Scientist: The target is the Co2+/Mg2+ efflux protein ApaG from a Saprospiraceae bacterium.

Target sequence: MTSLTTKGVNVDIKVDFHTESDTDGRAGFIFIYHISIRNHNRFPVQLLSRHWRIFDSNGEVRYVDGEGVVGLQPIIEPDQIFDYSSFCNLSTELGTMSGTYTLENLHSGNLFEVDIPTFELATPAIMN

Starting minibinder: MSFLEIGSQKKGDKWVLYVKYTYEDGTEKLDPPQVFNTKEEAEKMGKEYLEKLFELLKNIPKK

This is the structural model for those sequences.
């Protein structure tokens, strides 16, 4: 469990190792991450975009940028939560993810970034 | 990288589940939003999507 609050928006993360990926000779390790985004501000926010940095322990770094999450740009009202889950495929048993969300304050129209705290992707085997 | 995204949010007194698939060629499919009376029902359905996807992705025997 990793948690960080930026400008009144809390990002909580849980990670599970699911399985090895064996598709078409591309070995990999699939991790599921679960994110809860909680708005503690008195104004509604809208999640406009996401920016990810993915580090694989073999030295590979990947960047993923996209509009919204789950095919939408959710509005999160004061005290509301938006939950979502997705996957990360690593070539090794160990890596990290980090990034930012870009949100809009719907009362002011101002954009701001919320940190996604760095979290580890590790299989049970590597953790020994 | 992601091939399945599952989101949920409370709307009024109901819970809405959102599901998006991303295929290897980059095309995306959005399932219609599903509405549930409780958070627990929405979470259970989300887990079923995950389980179905991962059973489809297994290509190598475990033994």
């Amino acid at each position: 469990m990793t948690s960080l609050t930026t400008k009144g928006v809390n990002v909580d993360i849980k990670v599970d190792f699911h399985t090895e990926s064996d598709t078409d000779g591309r070995a990999g390790f699939i991790f599921i991450y679960h994110i809860s985004i909680r708005n503690h501000n008195r104004f509604p926010v809208q999640l406009l975009s996401r920016h990810w940095r993915i580090f694989d322990s073999n030295g590979e770094v990947r960047y993923v940028d996209g509009e919204g999450v789950v095919g939408l740009q959710p509005i999160i009202e004061p005290d509301q939560i938006f939950d979502y889950s997705s996957f990360c495929n690593l070539s090794t048993e160990l890596g990290t993810m980090s990034g930012t969300y870009t949100l809009e304050n719907l009362h002011s129209g101002n954009l701001f970034e919320v940190d996604i705290p760095t979290f580890e992707l590790a299989t049970p085997a590597i953790m020994n | 990288m992601s091939f399945l995204e599952i989101g949920s949010q409370k709307k009024g007194d109901k819970w809405v589940l959102y599901v998006k698939y991303t295929y290897e060629d980059g095309t995306e499919k959005l399932d219609p939003p599903q509405v549930f009376n409780t958070k627990e029902e929405a979470e259970k359905m989300g887990k079923e999507y995950l389980e179905k996807l991962f059973e489809l992705l297994k290509n190598i025997p475990k033994k």

All structures and binding effects here are computed predictions, not experimental measurements.

What does K20Q+L53F do to the binder?

Colleague: It is predicted to be beneficial and becomes the reference. K20 sat near the target's positively charged R50. Q20 plausibly relieves that repulsion, still touches target V70 and hydrogen-bonds to the backbone of G71. F53, like the leucine before it, rests against target F87. Either mutation could be responsible.

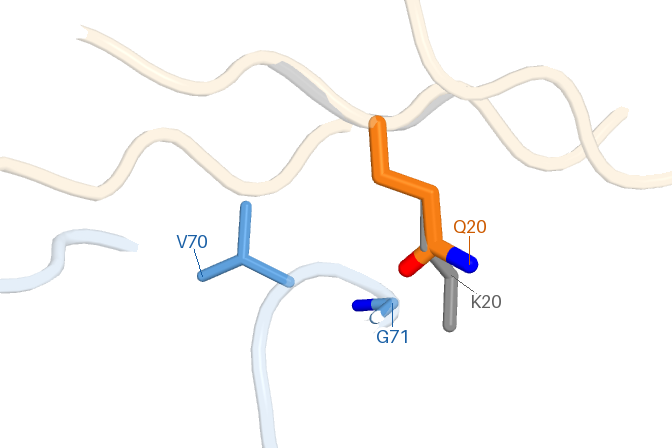
K20Q beside V70 and G71, with the old side chain gray, the new one orange and target residues blue. Each close-up shows one of several predicted models, with close polar atoms joined by dashes; only those that persist from model to model count as bonds in the text.

Scientist: What about Q9M+F54L?

Colleague: Computed binding goes down. In the binder's first strand, methionine cannot keep Q9's hydrogen bonds to target Q80 and the I75 backbone. On the helix, F54 touched target H18, I30, I32 and F87, whereas leucine here reaches only H18.

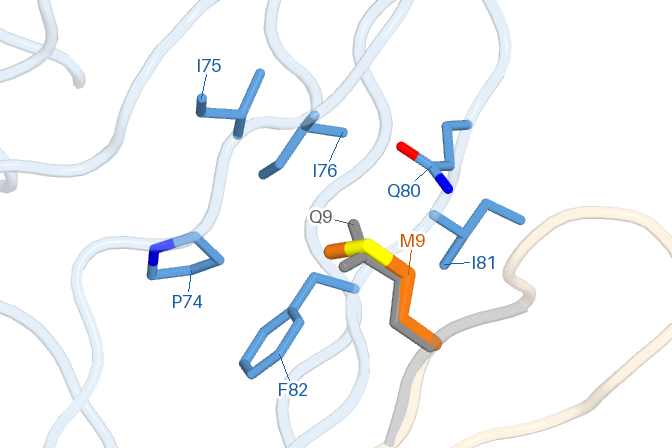
Q9M near target I75, Q80 and F82.

Scientist: And M1W+E5Q+Q9N?

Colleague: Predicted affinity decreases sharply, and no reliable pose emerges. Glutamine cannot form E5's salt bridge with target R50, and asparagine shortens position 9's reach, but the cause remains uncertain.

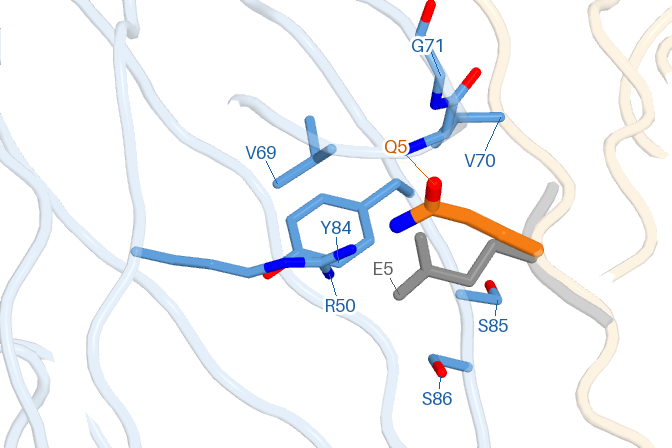
E5Q, overlaid on the reference pose, near target R50, V70 and S86.

Scientist: How does Q9M+Q20L fare?

Colleague: It is predicted to be neutral, so the reference stays. Both positions trade hydrogen bonds for nonpolar contact: M9 adds target I76, and L20 lies against target V70 and G71. The binder's E5 also loses its salt bridge. Gains and losses may cancel.

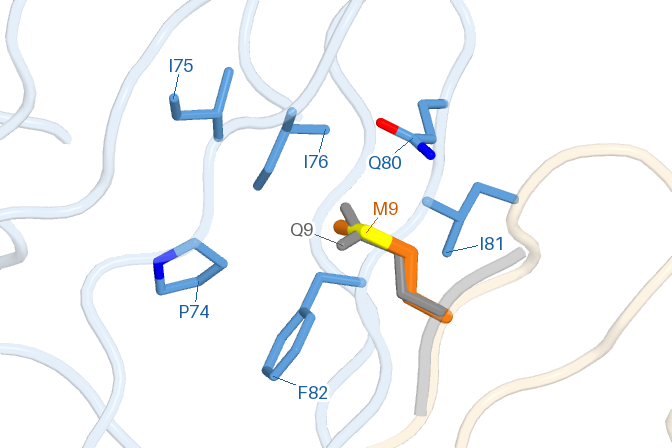
Q9M near target I76, Q80 and F82.

Scientist: What happens with E5M+Q9E+K63R?

Colleague: Computed binding is about unchanged, and nothing is kept. M5 replaces polar bonds with packing against target R50, V69, V70 and Y84, suggesting the salt bridge is dispensable. E9 retains only target F82, and position 63 still just grazes target D24.

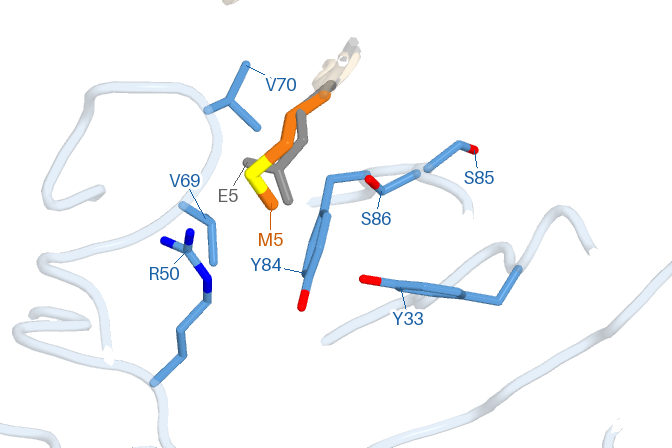
E5M among target R50, V69, V70 and Y84.

Scientist: And I6F+S8R?

Colleague: That variant is expected to be a much weaker binder. Both positions keep the backbone hydrogen bonds that pair the first strand with target S85 and D83. F6 adds packing on S85 and R8 a salt bridge to D83, while the binder's F54 loses target I32. These contacts hardly explain so large a drop.

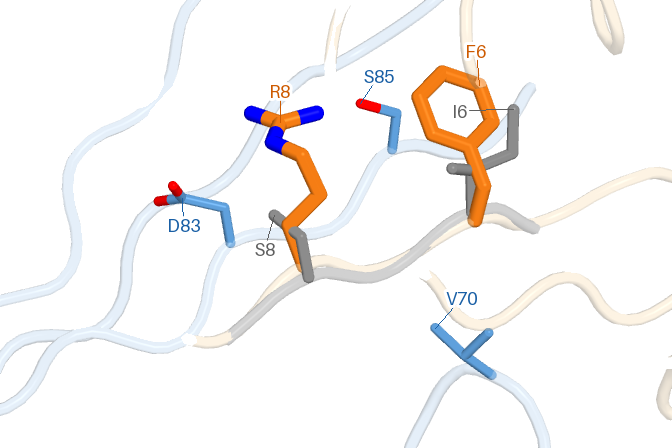
I6F and S8R opposite target S85 and D83.

Scientist: What about Y18L+Q20N+L30M?

Colleague: It is predicted to bind worse. L18 keeps tyrosine's partners, target L72 and F82, and M30 settles against L72. The shorter N20 loses the hydrogen bond to target G71, but so did leucine in a neutral variant. The smaller side chain at 18 may cover its hydrophobic patch less well.

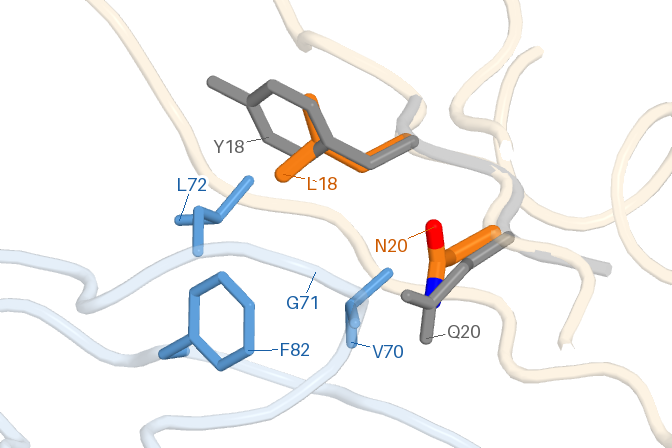
Y18L and Q20N near target V70, G71, L72 and F82.

Scientist: How about F3H+I6D+Q9F?

Colleague: Computed binding goes down steeply. H3 adds a hydrogen bond to target S86, and F9 spreads over target P74 to I76 and Q80 to F82, but Q9's hydrogen bonds disappear. Aspartate favors strands much less than isoleucine does, so D6 might destabilize the pairing, although its backbone bonding persists.

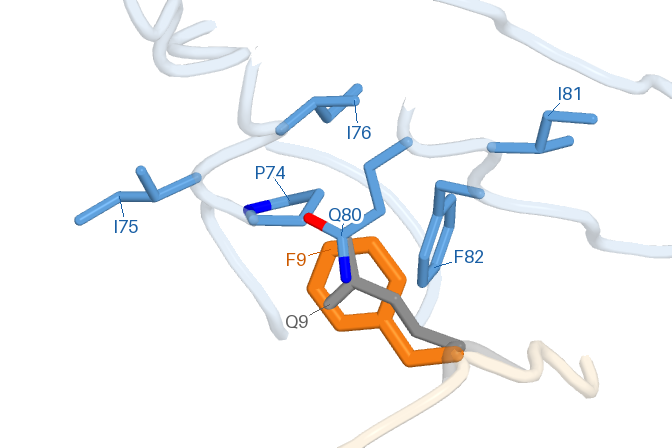
Q9F near target P74 to I76 and Q80 to F82.

Scientist: And L4I+F54Y?

Colleague: It is predicted to be deleterious. Position 4 loses its faint contact with the target. Y54 keeps target H18 and I32 but loses I30 and F87, and the binder's F53 also leaves F87. A hydroxyl may fit this largely nonpolar patch poorly.

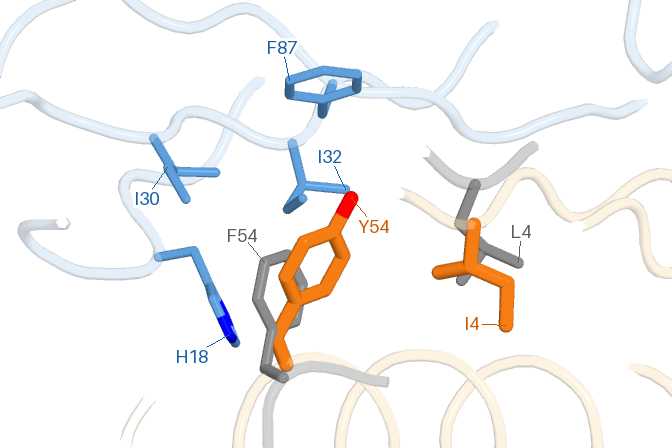
F54Y and L4I with target H18, I30, I32 and F87.

Scientist: What does S8D+Y18W+F54M do?

Colleague: Predicted affinity decreases greatly, with no dependable pose. D8 would put a negative charge opposite target D83, and tryptophan might crowd target L72 and F82, but both ideas are conjecture.

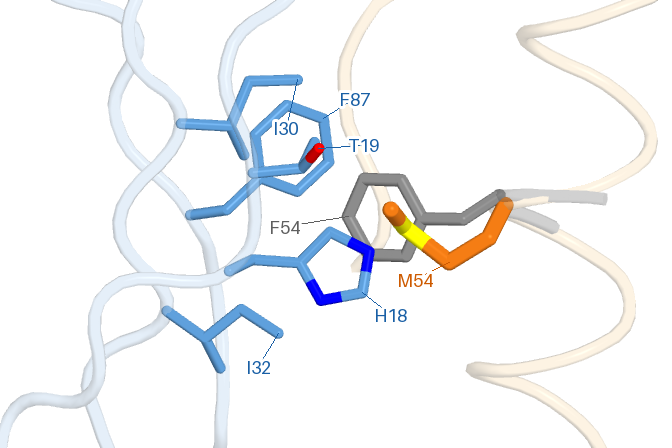
F54M, superimposed on the reference pose, near target H18, I30, I32 and F87.

Scientist: And G7T+Q9E+Q20K?

Colleague: It is predicted to bind far worse, again without a trustworthy pose. G7 lay close to target V70 and F82 to Y84, where threonine may lack room. K20 would also restore the positive charge near target R50. E9 appeared in a neutral variant, making it a less likely culprit.

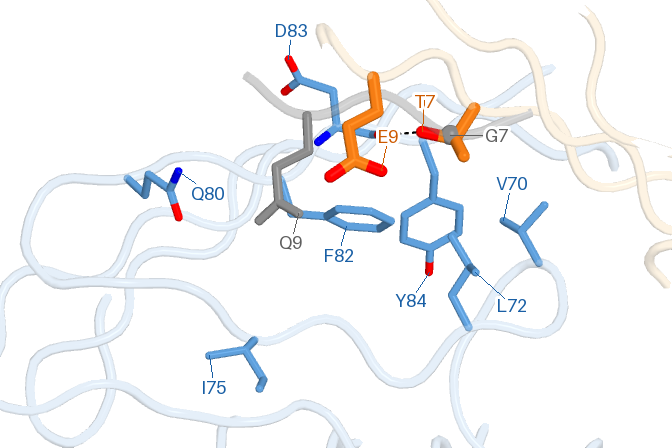
G7T and Q9E near target V70, I75, Q80, F82 and Y84.

Scientist: What about M1N+I6Q+L30T?

Colleague: Computed binding goes down a long way. N1 gives up methionine's contact with target F87, T30 only brushes target G71, and the binder's E5 loses its salt bridge. Q6 gains a hydrogen bond to target S85, but this is another poor result without isoleucine there.

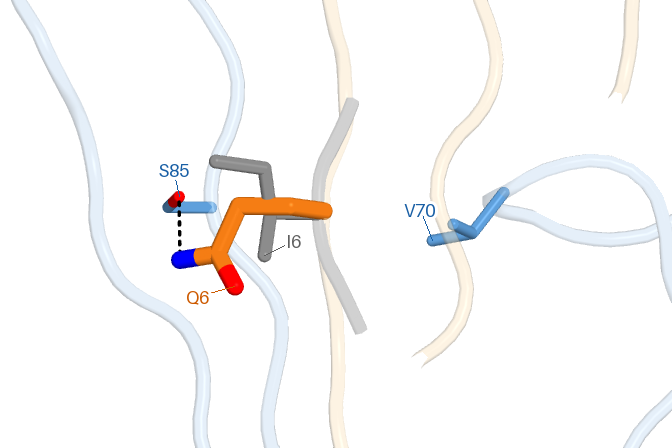
I6Q near target V70 and S85.

Scientist: And M1F+S2Y+F53I?

Colleague: It is predicted to be strongly deleterious. Neither new aromatic residue holds a steady target contact, so position 1 loses target F87. I53 still touches F87, perhaps less effectively than a ring, though the contacts leave the size of the loss unexplained.

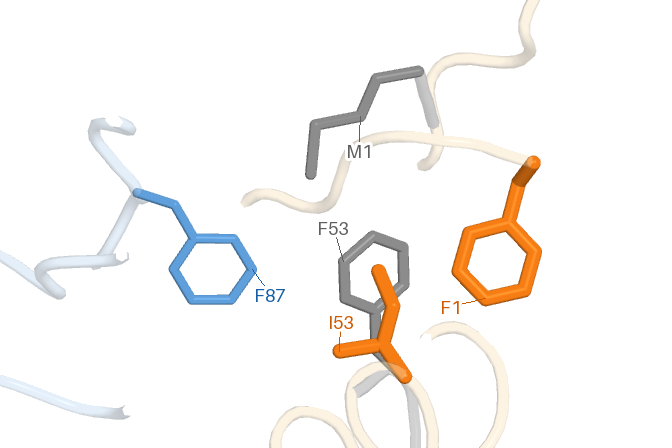
M1F and F53I near target F87, with the old binder laid onto the new pose.

Scientist: How does F3N+Q20L+K63Q fare?

Colleague: Predicted affinity increases, making this the reference. N3 exchanges packing on target F87 for a hydrogen bond to S86. L20 offers a nonpolar surface to target V70 and G71, while Q63 has no lasting contact. The gain comes despite the binder's E5 losing target R50 and S86, and no mutation can be credited alone.

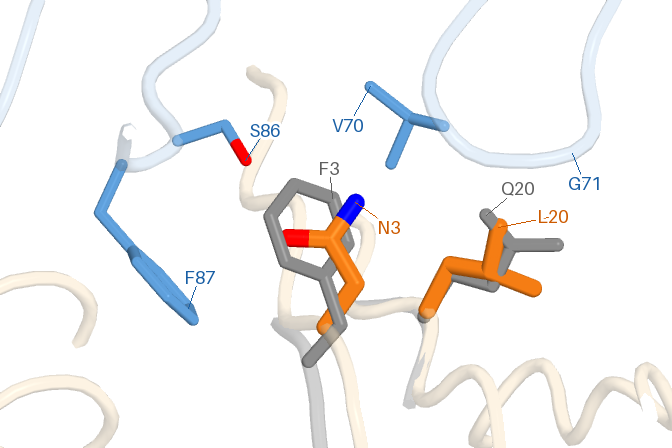
Q20L and F3N with target V70, G71, S86 and F87.

Scientist: What about E5R+Q9A+Y18M?

Colleague: It is expected to be a far weaker binder, and its pose is uncertain. R5 could be repelled by target R50, alanine cannot make Q9's side-chain hydrogen bonds, and methionine removes the ring that lay on target L72 and F82.

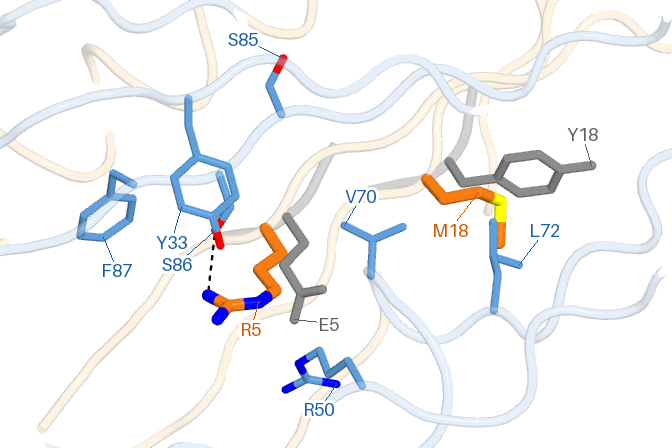
E5R and Y18M near target R50, V70, L72 and S86.

Scientist: And E5D+A42L+F54L?

Colleague: It is predicted to bind better and becomes the reference. D5 still touches target V70 but now hydrogen-bonds to S86 instead of the V70 backbone. Position 42 remains off the interface. This time L54 retains target H18, I30 and F87, while the binder's L4 and L50 also meet F87. F54L earlier accompanied a loss, so its value may depend on the surrounding sequence.

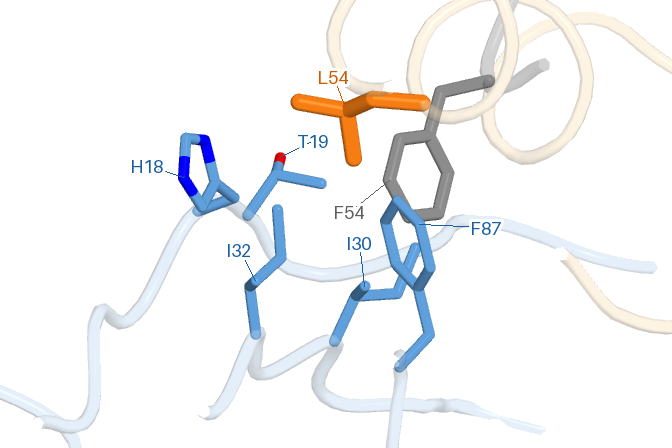
F54L near target H18, I30, I32 and F87.

Scientist: What does L20M+F53I do?

Colleague: Computed binding goes down. M20 keeps target V70 but loses G71. I53 still touches target F87, yet the binder's N3 loses its hydrogen bond and L4 leaves F87. Both variants containing F53I fare worse, hinting that the ring matters.

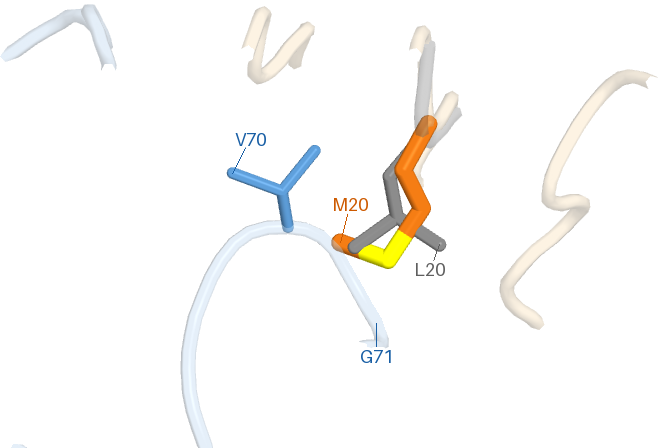
L20M beside target V70 and G71.

Scientist: Which design is best overall?

Colleague: The reference stands, carrying F3N+E5D+K20L+A42L+L53F+F54L+K63Q relative to the start. It is predicted to bind far better than the starting design, with a confidently modelled interface.

Final sequence: MSNLDIGSQKKGDKWVLYVLYTYEDGTEKLDPPQVFNTKEELEKMGKEYLEKFLELLKNIPKQ

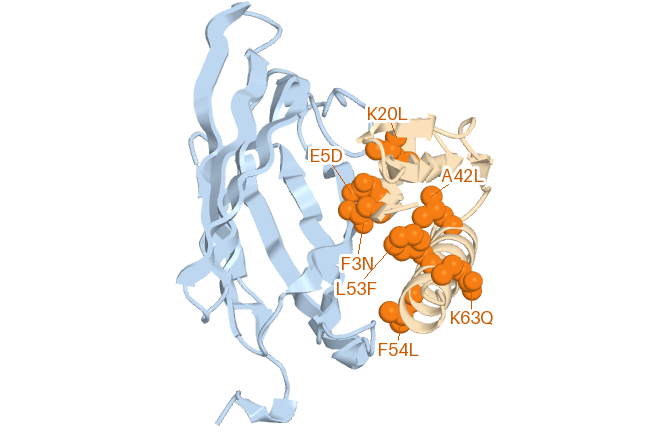
The final complex, with the target pale blue, the binder pale orange and side chains that differ from the start as orange spheres.

Scientist: What does this target want from a binder?

Colleague: The predictions favor a strand paired through binder positions 6 and 8 with target S85 and D83, retaining I6, G7 and S8. Short polar residues at 3 and 5 hydrogen-bond to target S86, and glutamine at 9 reaches the target's I75 backbone, although some replacements there appear tolerated.

Hydrophobic contacts flank that strand. The binder's Y18 covers target L72 and F82, L30 adds to L72, and L20 meets V70 and G71. The binder's L4, L50, F53, L54 and L57 gather around target F87, with the last two also reaching I30.

The predictions disfavor positive charge at 5 or 20 near target R50, replacements at 6 to 8 or 18, isoleucine at 53 and tyrosine at 54. Since every variant combines mutations, these preferences are inferences.